Biochemist: The target is the bacterial large ribosomal subunit protein uL18: MPSQKVQAKNRRHQRSIGRMHGTVDKPRLVIYRSNTAMYAQLIDDNTGKALAAASDMKMKSGTKMEKAKNVGTDLAKKALEAKITTCVFDRNGLKYHGRVKAVAEGAREGGLKF

The starting design is a 69-residue minibinder: SEQDRIRSRYHDLMFGHGRFPGQALRHDRRRGTFTLYRADAQGRRVRVRRWDIAGMARFVARLEARLRQ

What does the site look like?

Structural biologist: The target's strands present Y32, Y39 and Q41 alongside hydrophobic V30 and I43, with loops around S34, D45 and N92. Every structure and outcome here is computed, with no binding measurements behind it. I flag target residues as such; the rest are the binder's.

Biochemist: What comes of H to I at position 11, G to E at 22 and L to V at 63?

Structural biologist: Predicted binding is much stronger, and this mutant becomes the incumbent, the best design so far and the base for further replacements. The start has no reliable placement, whereas now I11, in the first helix, rests against target Y32, S34 and Y39. E22 and V63 make no consistent contact. A hydrophobic side chain plausibly suits those tyrosines, though its effect is not isolated.

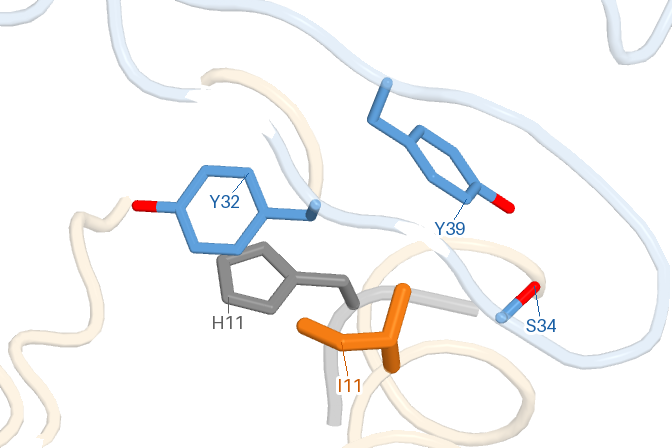
H to I at position 11, with the old side chain gray, the new one orange, and target Y32, S34 and Y39 blue. In every panel, a dashed line is a polar contact in that particular model; the text counts only contacts that most of the models share.

Biochemist: And F to Y at 15, L to A at 25, R to V at 29 and R to L at 38?

Structural biologist: The set is predicted to be very damaging, leaving no credible pose. In the incumbent, F15 lies against target Y32 and Y39, L25 and R29 hydrogen-bond to target Y32 and N92 respectively, and R38 grazes the surface. Any of the four could be responsible.

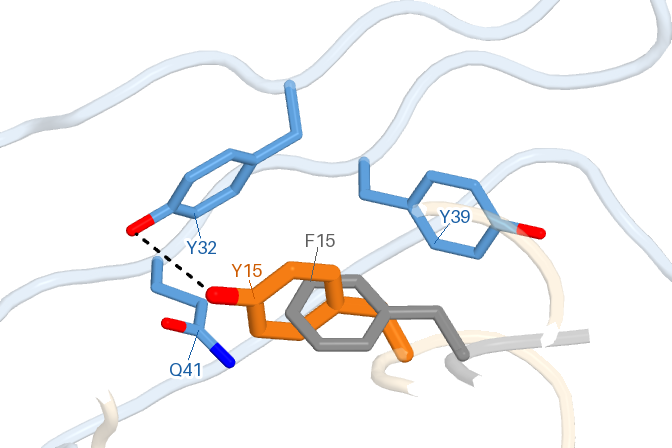
F to Y at position 15, beside target Y32, Y39 and Q41.

Biochemist: What about Q to R at 3, G to A at both 16 and 18, and R to V at 26?

Structural biologist: Predicted affinity increases greatly, and all four carry forward. On the first strand, R26 forms a salt bridge with target D45 but sits near positive target R28; valine only brushes both. D12 gains a hydrogen bond to target Y39, and A24 pairs backbones with target G48. Relieved repulsion may help, as may alanines steadying the first helix, although R3, A16 and A18 make little or no contact.

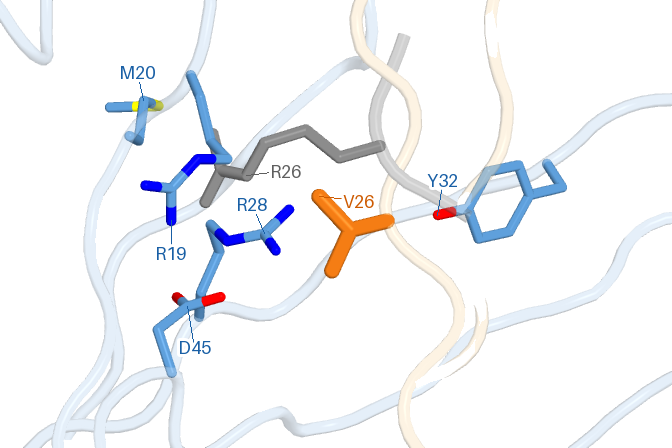
R to V at position 26, near target R19, R28 and D45.

Biochemist: F to G at 15, F to Y at 20, L to V at 25 and A to M at 39?

Structural biologist: The modelled interaction gets far weaker, with no dependable placement. Glycine removes the ring that meets target Y32, Y39 and Q41, a likely cost. However, F20, L25 and A39 also touch the target, so blame stays uncertain.

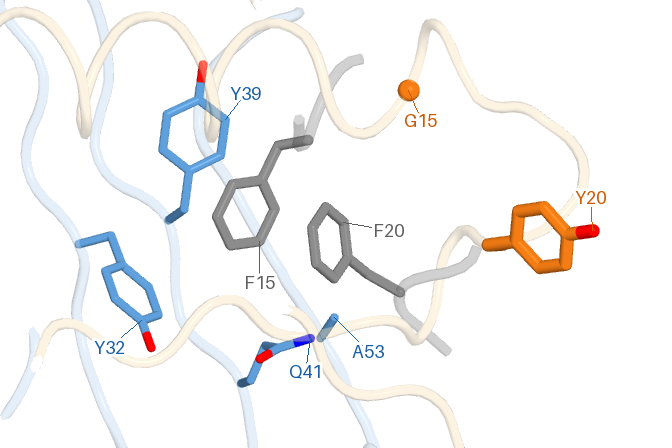
F to G at position 15 and F to Y at 20, laid onto the incumbent's pose by target Y32, Y39 and Q41.

Biochemist: How do L to T at 25 and A to S at 39 fare?

Structural biologist: Predicted binding is much weaker. Both strand positions keep their packing and add side-chain hydrogen bonds, T25 to target Y32 and Q41, S39 to the backbone of target T47. Meanwhile F20 and Y37 lose packing. Perhaps the new bonds fail to repay the cost of stripping water from the hydroxyls.

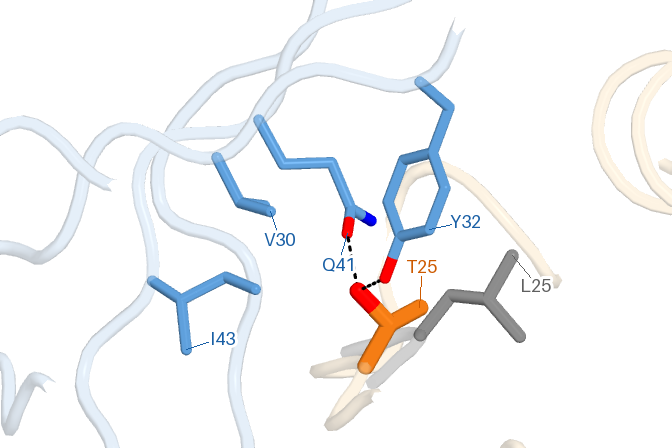
L to T at position 25, among target V30, Y32, Q41 and I43.

Biochemist: Take D to E at 12, F to M at 15 and R to K at 45.

Structural biologist: That mutant is predicted to bind far more weakly. E12 keeps hydrogen bonds to target S34 and T36 but loses the one to target Y39. M15 trades target Y32 and Q41 for A37 and M57. K45 preserves arginine's contacts, so suspicion falls on the helix replacements.

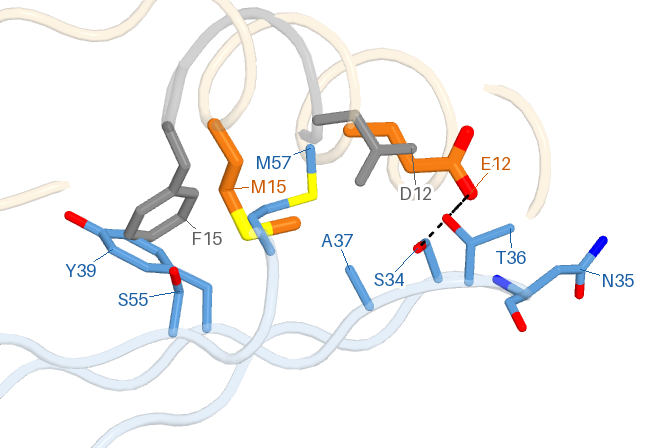
F to M at position 15 and D to E at 12, with target S34, T36, Y39 and M57.

Biochemist: What of P to N at 21, E to N at 22, V to E at 26 and R to P at 29?

Structural biologist: Predicted affinity decreases. E26 gains salt bridges to target R19 and R28, but approaches negative target D45. N22 pairs backbones with target A50, while N21 makes no lasting contact, P29 loses target G93, and S8 lets go of target S34 and N35. The losses apparently outweigh the gains.

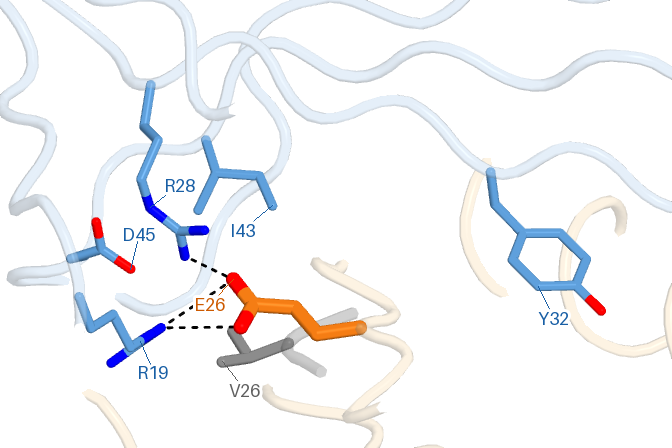
V to E at position 26, facing target R19, R28, I43 and D45.

Biochemist: And V to D at 26 with H to N at 27?

Structural biologist: Predicted binding is weaker. D26 also bridges to target R19 and R28, but N27 lacks histidine's packing against target Y32 and N92, and I11 loses target Y32. Salt bridges in this patch of mixed charge seem a poor exchange for packing.

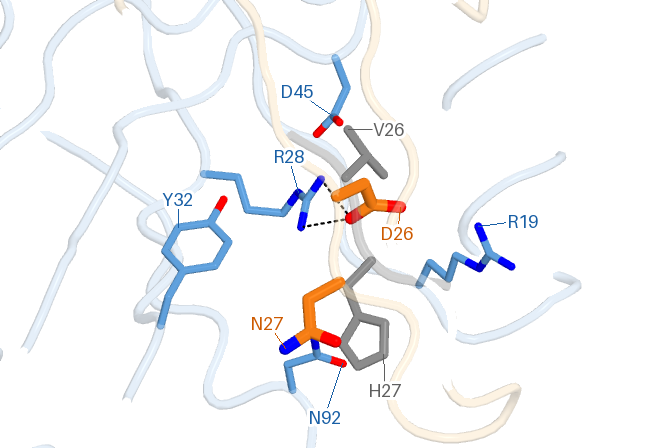
H to N at position 27 and V to D at 26, with target R19, R28, Y32 and N92.

Biochemist: D to G at 12, F to P at 34 and A to L at 39?

Structural biologist: Together they are predicted to be severely damaging, and no trustworthy pose emerges. Glycine cannot make D12's bonds to target S34, T36 and Y39. Proline removes a ring from target Y32 and may distort the second strand, while leucine might crowd target T47 and K49.

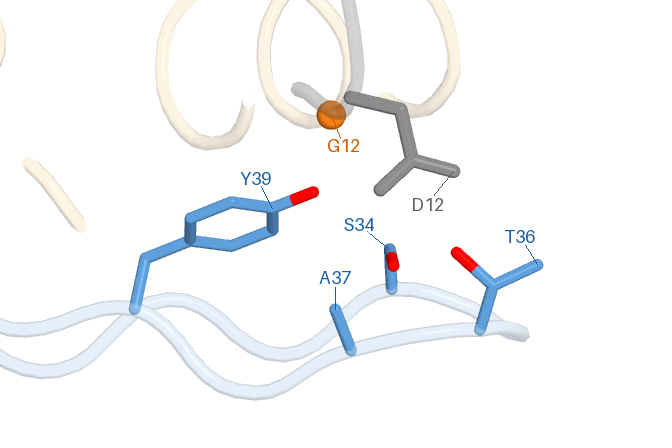
D to G at position 12, overlaid on the incumbent's pose near target S34, T36 and Y39.

Biochemist: What happens with H to D at 27, F to I at 34 and R to A at 38?

Structural biologist: The modelled interaction gets much weaker. D27 and A38 keep their predecessors' contacts, but I34 misses target Y32, which F34 reaches, and I11 slips off it too. Uncovering that tyrosine is a plausible cause.

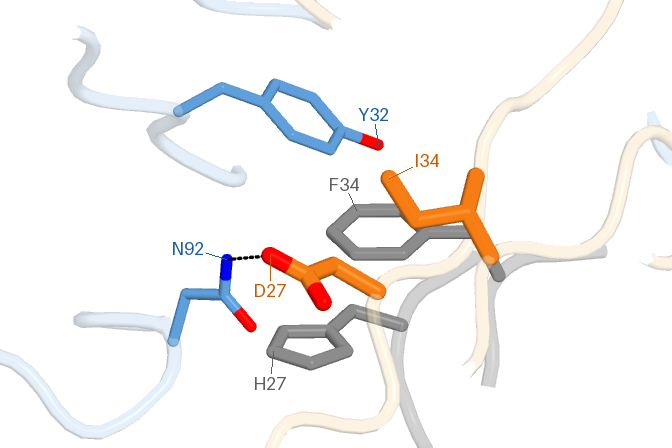
H to D at position 27 and F to I at 34, beside target Y32 and N92.

Biochemist: How about R to M at 19 and H to P at 27?

Structural biologist: This mutant is predicted to bind more tightly and becomes the incumbent. P27 gives up target Y32 and a hydrogen bond to target N92, settling against target V30 and N92. In a loop, M19 skims target Q41, where arginine has no stable contact. Proline's nonpolar ring may suit the valine, but either replacement could contribute.

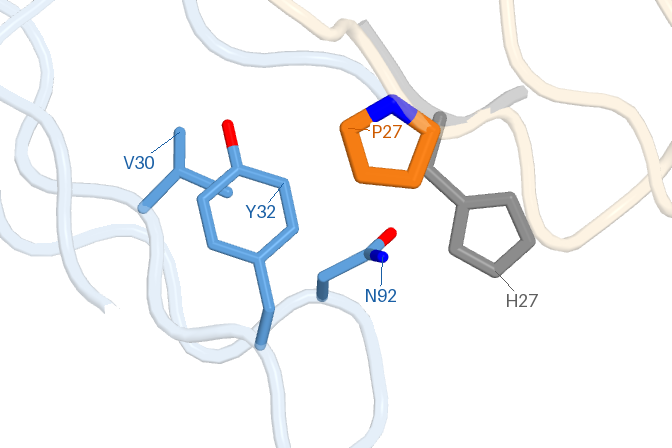
H to P at position 27, with target V30, Y32 and N92.

Biochemist: F to L at 15, P to S at 27 and R to E at 29?

Structural biologist: Predicted affinity decreases sharply. L15 keeps target Y39 but leaves target Y32 and Q41, much as methionine does. S27 makes only glancing contact, and E29 abandons target N92 and G93. The helix and the loop both seem to lose purchase.

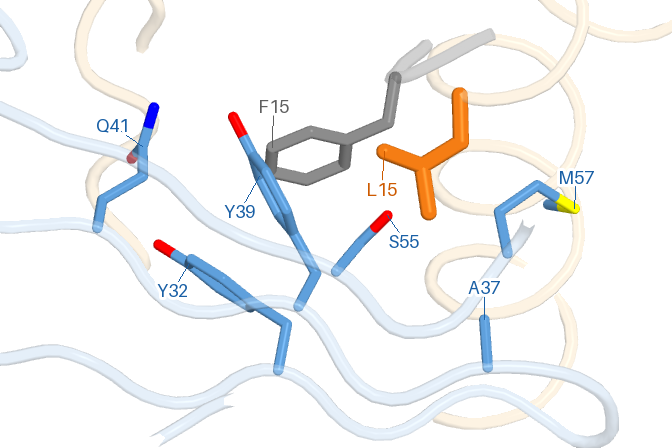
F to L at position 15, among target Y32, Y39, Q41 and M57.

Biochemist: Consider S to R at 8, I to V at 11 and R to K at 38.

Structural biologist: Predicted binding is far weaker, without a convincing pose. Little S8 fits against target S34 and hydrogen-bonds to target N35, where arginine may be too bulky. Valine shortens I11's reach toward the tyrosines, while position 38 is peripheral. Their effects cannot be separated.

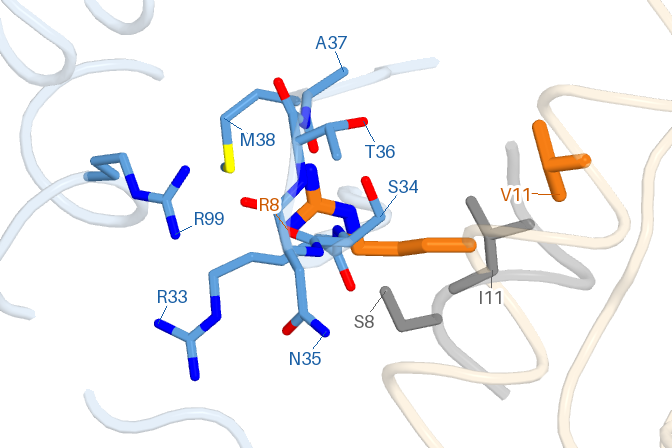
S to R at position 8 and I to V at 11, placed on the incumbent's pose by target S34, N35 and T36.

Biochemist: And E to R at 22 with R to I at 45?

Structural biologist: The pair is predicted to be highly damaging, leaving the placement unresolved. In the incumbent, E22 pairs backbones with target A50, and R45, on the third strand, bonds to the backbone of target D45 and lies along target T47 and G48. Isoleucine's side chain cannot hydrogen-bond, and R22 might be repelled by target K49.

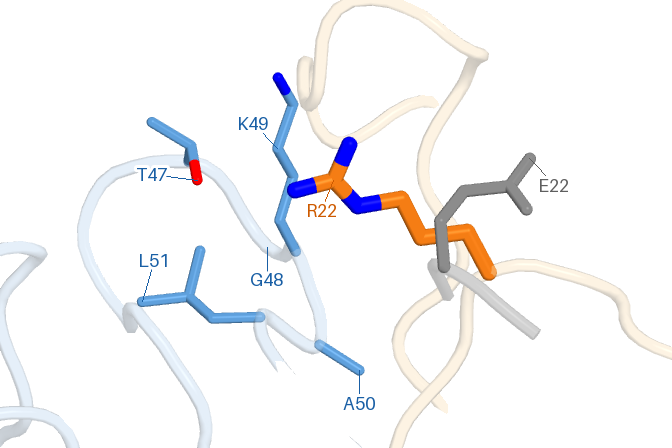
E to R at position 22, laid onto the incumbent's pose near target G48, K49 and A50.

Biochemist: L to F at 25, D to A at 28, R to G at 29 and R to Q at 44?

Structural biologist: The modelled interaction gets far weaker. F25 retains the backbone bond to target Y32, but loses leucine's packing there and its bond to target Q41. G29 drops target N92 and G93. Positions 28 and 44 have little contact to lose, so the other two are likelier causes.

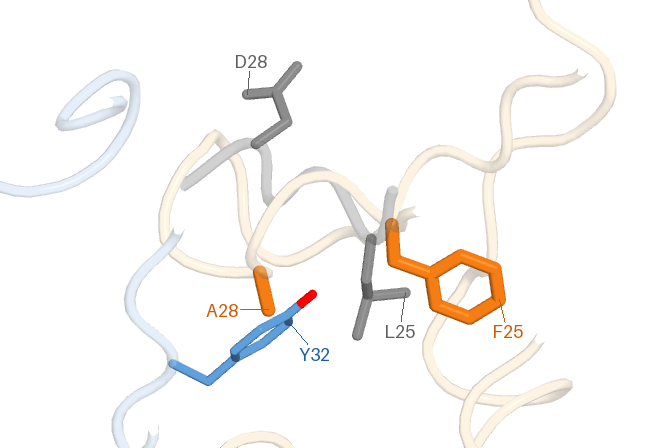
L to F at position 25 and D to A at 28, with target Y32 and the old binder laid onto the new pose.

Biochemist: What does I to H at 11 do alongside E to R at 22?

Structural biologist: Predicted affinity decreases steeply, and no reliable pose remains. Restoring histidine removes isoleucine's hydrophobic contact with target Y32 and Y39, which fits the starting design's behavior. But both mutants carrying R22 lose their placement, so it could matter too.

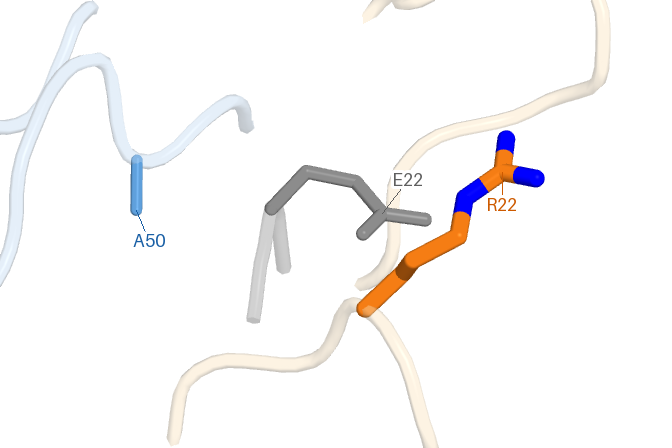
E to R at position 22, overlaid on the incumbent's pose beside target A50.

Biochemist: S to L at 8, L to F at 25 and R to Y at 29?

Structural biologist: This mutant is predicted to bind much more weakly. Y29 bonds to the backbone of target I31 and R33 and nestles against target Y32, N92 and L94. Yet L8 loses serine's hold on target S34 and N35, and F25 loses the backbone bond to target Y32. The new contacts apparently cannot compensate.

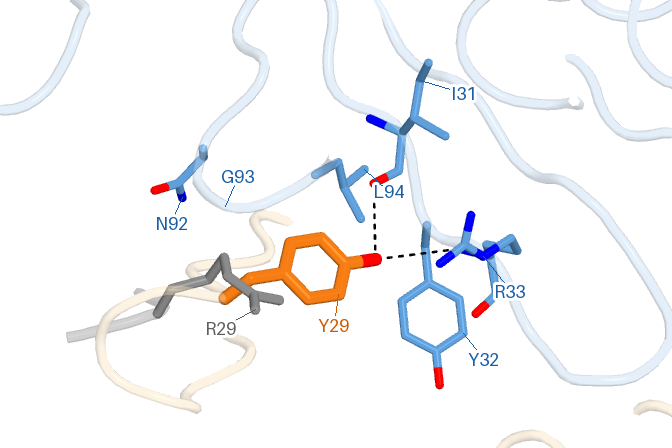
R to Y at position 29, among target I31, Y32, R33, N92 and L94.

Biochemist: Which design comes out best overall?

Structural biologist: The incumbent carrying R3, I11, A16, A18, M19, E22, V26, P27 and V63, whose predicted binding is far stronger than the start's: SERDRIRSRYIDLMFAHAMFPEQALVPDRRRGTFTLYRADAQGRRVRVRRWDIAGMARFVARVEARLRQ

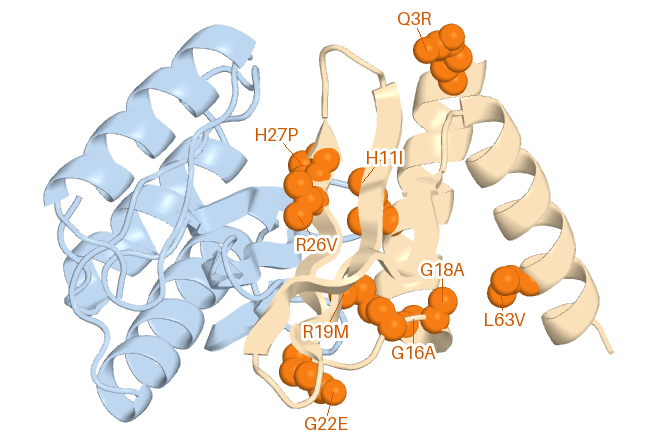
The whole final complex, with the target pale blue, the binder pale orange, and side chains that differ from the start as orange spheres.

Biochemist: So what does this target want from a binder?

Structural biologist: The predictions favor hydrophobic cover for target Y32 and Y39, with I11 and F15 touching both, and L25 and F34 adding to the former. They favor short polar S8 and D12 against the target loop from S34 to T36, and backbone hydrogen bonds from positions 22 to 25. P27 and R29 hold the region around target N92, while small A39 and long R45 meet target T47. Uncharged valine at 26 appears to suit the mixed charges nearby.

They disfavor replacing F15, L25 or R29, enlarging positions 8 or 39, putting arginine at 22, and buying polar contacts at the expense of packing. Since the replacements always come in groups, each single-position preference remains an inference.